The target is an orphan protein from Gammaproteobacteria.

Target sequence: MNNYRVLFEFERPWFVSDLTTSKVSADGDLKLWFQVEYNDACKSIEIEGLDDLDLVSNLLQSEKVIISEELNTQRDFGTIRVECWVNGSYSEFWCSKAEL

Starting minibinder sequence: GLYYFKNKKYGGLFEIEEDEDDIILSMRISKKDKNFEEPKKIFLDLLKKLDGDVVLKVNLKDGIIIVRSKDKEEIEKILN

The predicted pose of the binder on its target:
């Protein structure tokens, strides 16, 4: 049974205002930091262990994003789920780590 | 040392700079401009194809997209 704990979420009118992505190895593992804002408020998150660059494009276009941690799993990798909605289309990405 | 190259290609306005062993490619973007999709696509393709330490930054407040890499030859190849 899969339980999830939401770590970070946003939807319109919040938007991604700043984003930095870096490759830290020849294998193409990505580190991604981004900030969302609305009016005077902002919040940010860093994630690591992404292997699909489509997440970066999806984040920049997303109307809604949920980042959550899979609980009660024996895996010690790939436990962070990033859900993106772009024009009503759902995409799902998996990463290894998230920090606020 | 730093070197600055200003290069305009394919109707776009982007700049190439050198910082030590790194090459910095940047382009001004506007969130009002439907052309933001084209710069975004170009710079994401660079991130996919470049080897080693590569940094992509998108800042909508400052209206800029940047790629930093050591691979000058591959950057020039992709932009041609």

All structures and binding changes described here come from computational prediction, not from measurement.

## Step 1: G52A

G52A is predicted to boost binding and becomes the baseline. The binder's loop glycine only grazes target Lys23, whereas alanine rests against target Ser25 and Ala26. Binder Phe43, Leu44 and Leu47 also gain hydrophobic contacts, which may outweigh the loss of backbone hydrogen bonds from binder Leu47 and Leu50 to target Lys23.

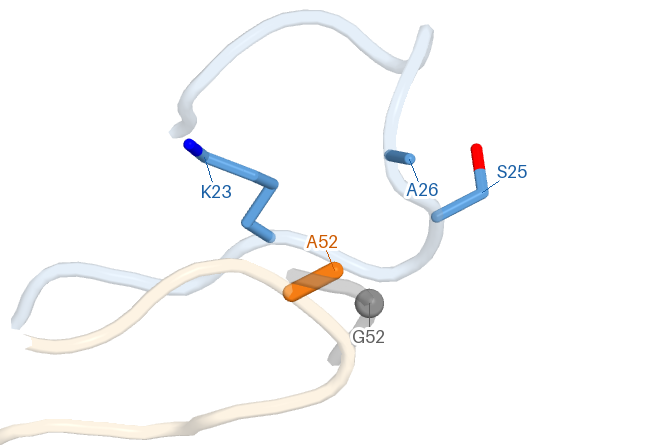
G52A beside target Lys23, Ser25 and Ala26; in close-ups, old side chains are gray, new ones orange and target residues blue. These views use one predicted model apiece and draw its polar contacts as dashes; the text counts only contacts that most of the models share.

## Step 2: D53P/N59K

Computed binding goes up with D53P/N59K, and both substitutions are carried forward. Pro53 gives up the aspartate's backbone hydrogen bond to target Lys23, and Lys59 loses the asparagine's hydrogen bond to target Asp18. Binder Ala52 and Val58 gain contact with target Lys23 and Leu19, respectively. Proline may stiffen the loop, but the contacts do not clearly explain the gain.

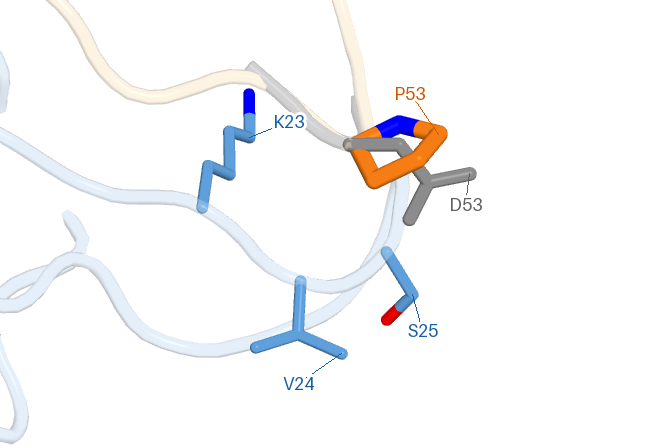
D53P with target Lys23, Val24 and Ser25.

## Step 3: F43L

F43L ranks far lower and is discarded. In the binder's helix, Phe43 lies against target Leu19 and Thr21; with leucine, no reliable complex is predicted. A shorter, branched side chain may cover this strand surface less well than a flat ring.

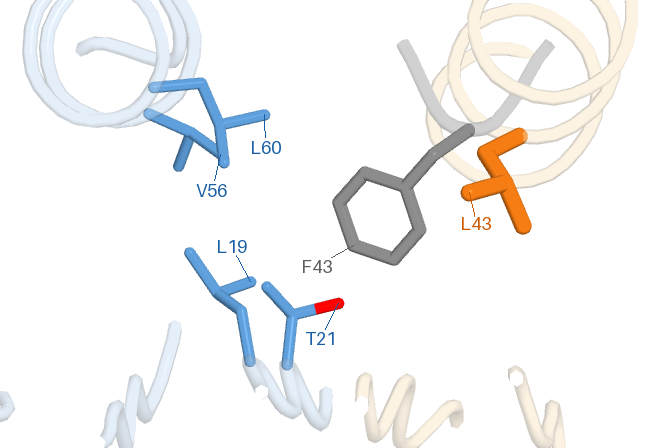
F43L overlaid on the baseline pose, with target Leu19, Thr21, Val56 and Leu60.

## Step 4: L47I

With L47I, computed binding drops sharply. Leu47, in the same helix, spans target Thr21, Leu53 and Val56. Isoleucine retains only Leu53 of these, though its backbone hydrogen-bonds to target Lys23, and binder Lys40 and Leu44 also lose contacts. Branching nearer the backbone probably spoils the fit.

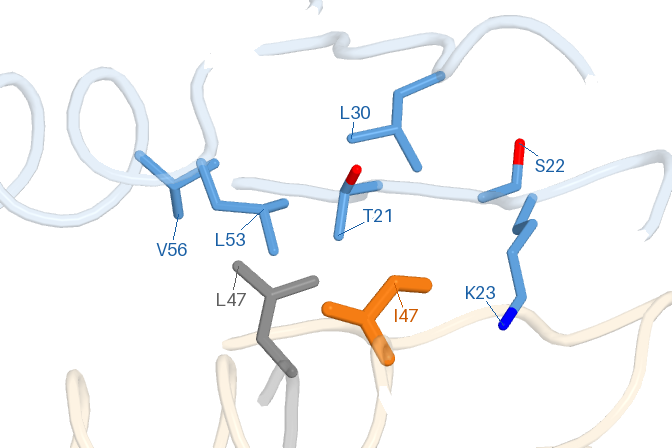
L47I among target Thr21, Lys23, Leu53 and Val56.

## Step 5: K61D

K61D is predicted to diminish binding greatly, leaving the binder's placement uncertain. The loop lysine touches target Phe15 and forms a salt bridge with target Glu37. Aspartate would remove that attraction and likely repel the glutamate.

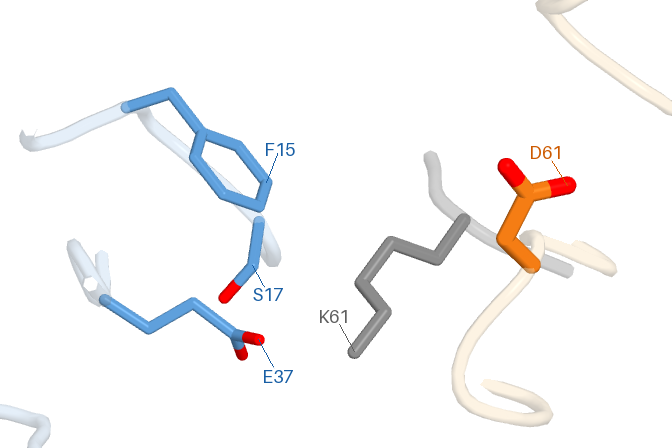
K61D overlaid on the baseline pose, with target Phe15, Ser17 and Glu37.

## Step 6: L44Y/L56F

The L44Y/L56F variant ranks much lower. Leu44 meets Val56, Ser57 and Leu60 on the target's helix, while tyrosine shifts to target Leu53. On the binder's strand, Phe56 keeps the backbone hydrogen bond to target Thr21 and adds contact with it. Binder Lys40, Phe43 and Leu47 all lose contacts, suggesting that the added bulk displaces the binder's helix.

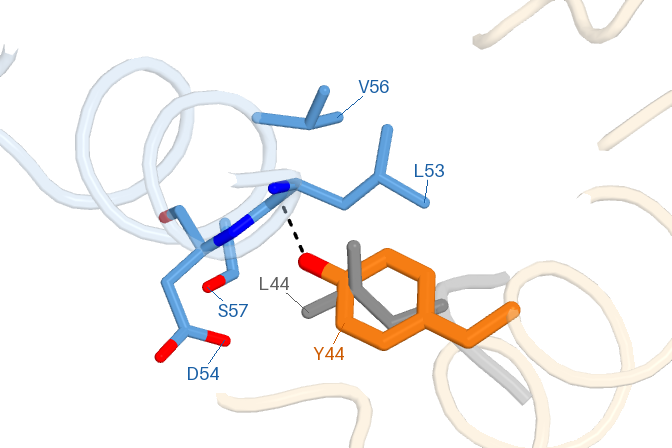
L44Y near target Leu53, Asp54, Val56 and Ser57, with the old binder overlaid on the new pose.

## Step 7: A52W/L56T

Computed binding falls steeply for A52W/L56T, and the binder has no dependable position. In the baseline, Ala52 touches target Lys23 and Ser25, and Leu56 pairs with the backbone of target Thr21. Tryptophan may crowd the loop or threonine may unsettle the strand; the effects cannot be separated.

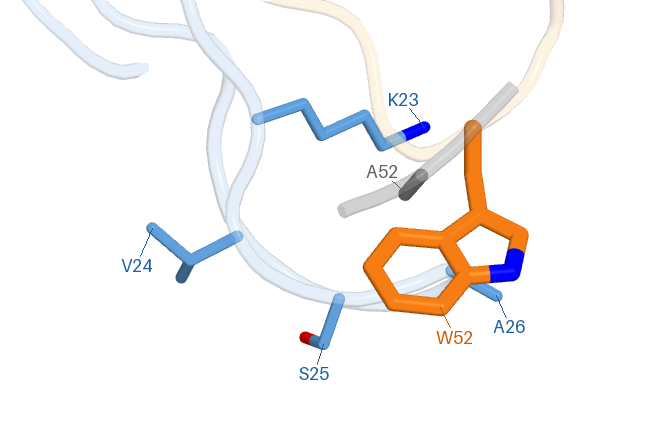
A52W beside target Lys23, Val24, Ser25 and Ala26.

## Step 8: L44I/A52G

L44I/A52G ranks far below the baseline, without a credible bound arrangement. Glycine removes the methyl group that meets target Lys23 and Ser25, reversing step 1. Isoleucine may also fit the target's helix less well than Leu44.

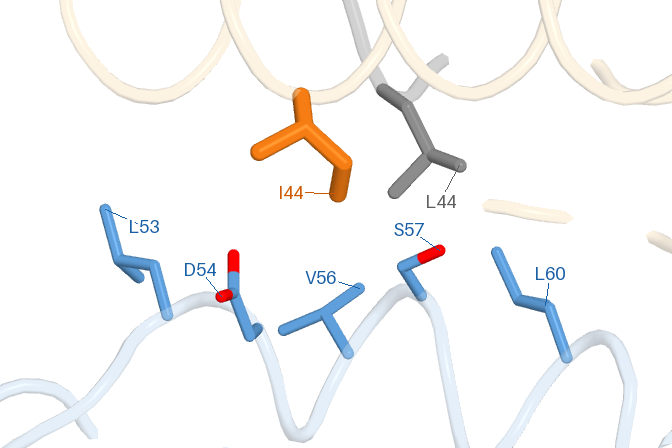
L44I facing target Leu53, Val56, Ser57 and Leu60.

## Step 9: K40Y/L44F/P53L

A large loss of binding is predicted for K40Y/L44F/P53L, whose docking is unresolved. Lys40, in the binder's helix, touches target Leu60 and hydrogen-bonds to its backbone. Aromatic rings at 40 and 44 could crowd this region, while Leu53 would loosen a binder loop that only brushes target Lys23 and Val24.

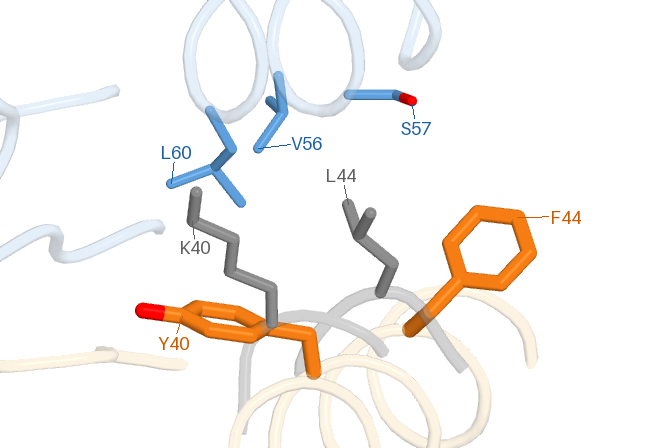
K40Y and L44F overlaid on the baseline pose, with target Val56, Ser57 and Leu60.

## Step 10: K57R/L60N

K57R/L60N sends computed binding far down, and no trustworthy complex emerges. Binder Lys57 lies against target Thr20, while binder Leu60 touches target Val16 and pairs with the backbone of target Ser17. Arginine preserves the charge, so replacing the hydrophobic leucine seems the likelier cause.

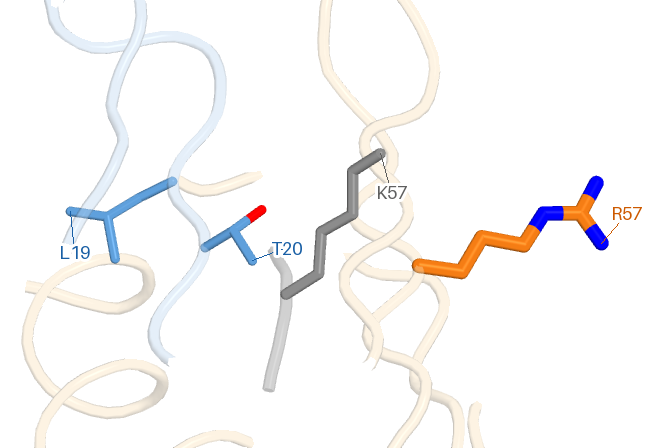
K57R overlaid on the baseline pose, with target Leu19 and Thr20.

## Step 11: L47G

L47G ranks much lower, with the binding mode left uncertain. Glycine removes the side chain bridging target Thr21, Leu53 and Val56, and may destabilize the binder's helix. Together with step 4, this suggests that both size and shape matter here.

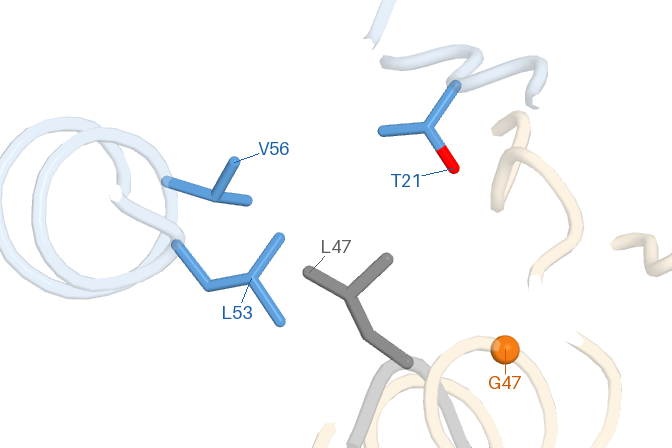
L47G overlaid on the baseline pose, with target Thr21, Leu53 and Val56.

## Step 12: F43M/L56A

Predicted binding is essentially unchanged by F43M/L56A, so the baseline stays. Met43 loses the ring's contacts with target Leu19 and Thr21 and merely skims target Val56. Ala56 preserves the backbone hydrogen bond to target Thr21. Binder Lys40 and Leu44 lose contacts, but gains at binder Lys48, Ala52 and Val58 may compensate.

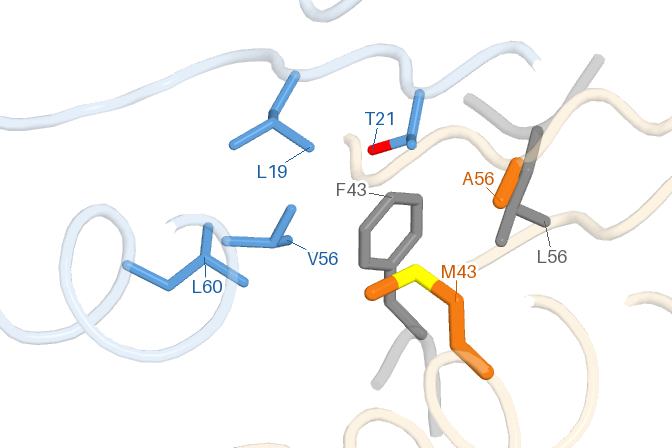
F43M and L56A with target Leu19, Thr21, Val56 and Leu60.

## Step 13: A52K/V55I

A52K/V55I is predicted to diminish binding severely and yields no settled pose. Lysine at 52 would bring positive charge near target Lys23, and isoleucine enlarges a binder strand residue that rests on target Ser22. Either could be responsible.

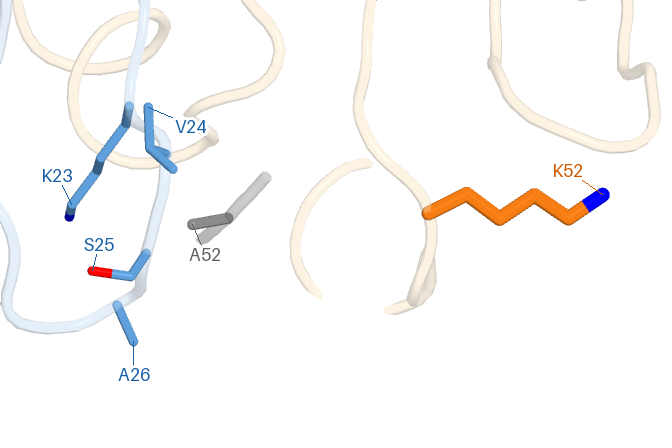
A52K overlaid on the baseline pose, with target Lys23, Val24, Ser25 and Ala26.

## Step 14: L44Y/K59S

L44Y/K59S ranks about level with the baseline and is not adopted. Tyr44 trades target Val56 and Leu60 for Leu53, retains Ser57 and hydrogen-bonds to target Asp54. Ser59, like the lysine, makes only glancing contact with target Ser17 and Asp18. Tyrosine can thus be accommodated, which points to Phe56, or its combination with Tyr44, as the problem in step 6.

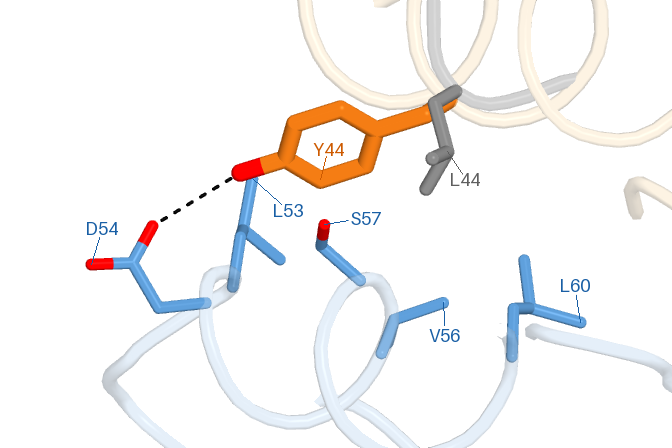
L44Y facing target Leu53, Asp54, Val56, Ser57 and Leu60.

## Step 15: F43I

Computed binding goes down heavily with F43I, and the complex is poorly defined. Like leucine, isoleucine appears unable to replace the ring against target Leu19 and Thr21. Hydrophobicity alone seems insufficient, although flexible, unbranched methionine is tolerated alongside L56A.

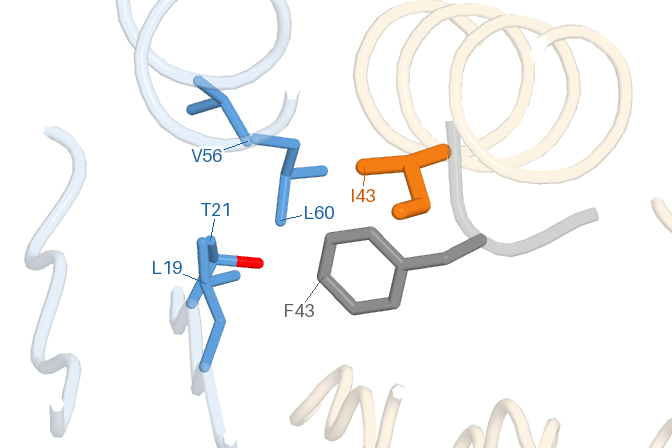
F43I with target Leu19, Thr21, Val56 and Leu60.

## Step 16: L44V/V54A

L44V/V54A ranks lower. Val44 scarcely reaches the target's helix, while Ala54, on the binder's strand, retains backbone pairing with target Lys23 and also rests against it. Binder Phe43 and Leu47 lose hydrophobic contacts, apparently outweighing a new salt bridge between binder Lys48 and target Asp54.

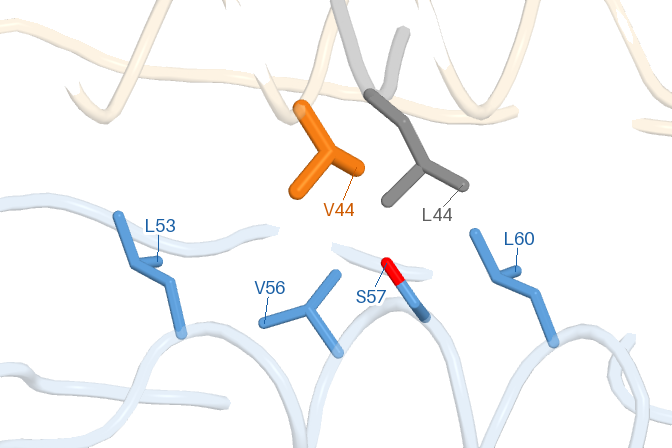
L44V facing target Leu53, Val56, Ser57 and Leu60.

## Step 17: F43Y/A52Y/K57S

F43Y/A52Y/K57S is predicted to boost binding and becomes the baseline. Tyr43 keeps a ring against target Leu19 and adds hydrogen bonds to the backbone and side chain of target Thr21. Tyr52 extends across target Lys23 through Ala26. Binder Ser57 maintains contact with target Thr20 and now hydrogen-bonds to it. Each hydroxyl or ring plausibly helps, but none is tested alone.

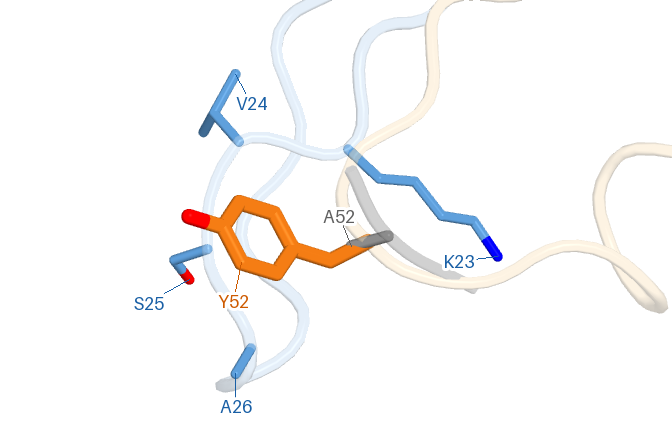
A52Y beside target Lys23, Val24, Ser25 and Ala26.

## Step 18: Y43F/V58R

With Y43F/V58R, computed binding plunges and the pose becomes unreliable. Phenylalanine lacks the hydroxyl for bonding to target Thr21, but it serves in earlier baselines. Suspicion therefore falls on arginine, which puts a long, charged side chain where Val58 both pairs with and nestles against target Leu19.

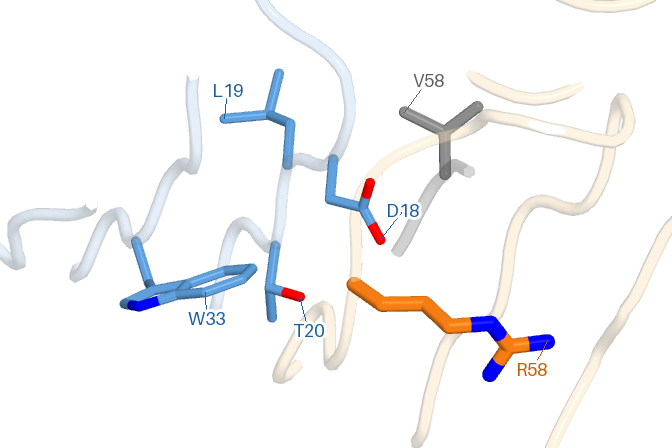
V58R overlaid on the baseline pose, with target Asp18, Leu19, Thr20 and Trp33.

## Step 19: L50K

L50K ranks lower and is not kept. The backbone of this binder loop residue hydrogen-bonds to target Lys23, whereas the lysine makes no consistent target contact. Binder Leu47 and Val54 also lose interactions with Lys23, and Tyr52 leaves target Val24. The leucine may help hold the loop in shape.

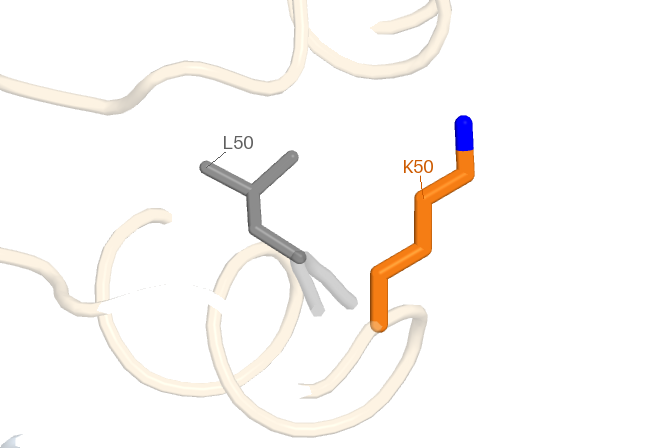
L50K, with the old binder overlaid on the new pose and no target residue near enough to draw.

## Final design and target preferences

The best design is that of step 17, carrying F43Y/G52Y/D53P/K57S/N59K relative to the start. It ranks far higher than the starting binder, and its interface is predicted with confidence.

Final sequence: GLYYFKNKKYGGLFEIEEDEDDIILSMRISKKDKNFEEPKKIYLDLLKKLDYPVVLSVKLKDGIIIVRSKDKEEIEKILN

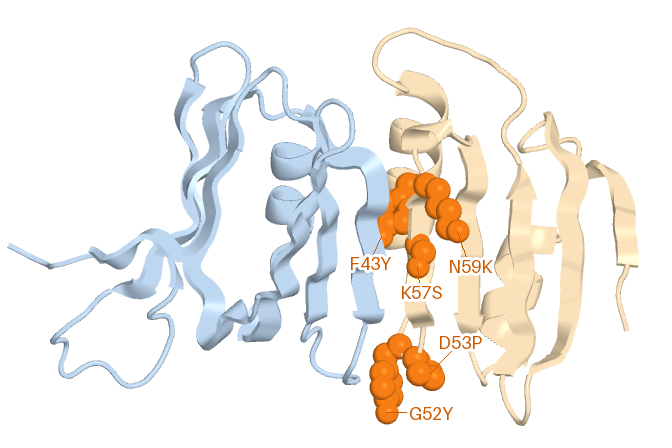
The final complex, with the target pale blue, the binder pale orange and side chains that differ from the start as orange spheres.

The predictions favor a binder that pairs backbone to backbone with the target's exposed strand, joining binder residues 54, 56, 58 and 60 to target Lys23, Thr21, Leu19 and Ser17. Hydrophobic Val58 and Leu60 suit this edge of the binder, with Ser57 offering a hydroxyl to target Thr20 and Lys61 a positive charge to target Glu37.

On the binder's helix, they favor an aromatic ring at 43, with tyrosine able to hydrogen-bond to target Thr21, and leucine at 47 bridging the target's strand and helix. Leucine also suits 44, though tyrosine can be tolerated, and Lys40 reaches the backbone of target Leu60. In the following binder loop, the favored combination is Leu50, Pro53 and alanine or tyrosine at 52, against target Lys23 through Ala26.

Individually tested changes to avoid are leucine or isoleucine at 43, isoleucine or glycine at 47, lysine at 50 and aspartate at 61. Valine or isoleucine at 44, tryptophan or lysine at 52, phenylalanine at 56, arginine at 58 and asparagine at 60 also appear unfavorable, though each is seen only in combination with other substitutions.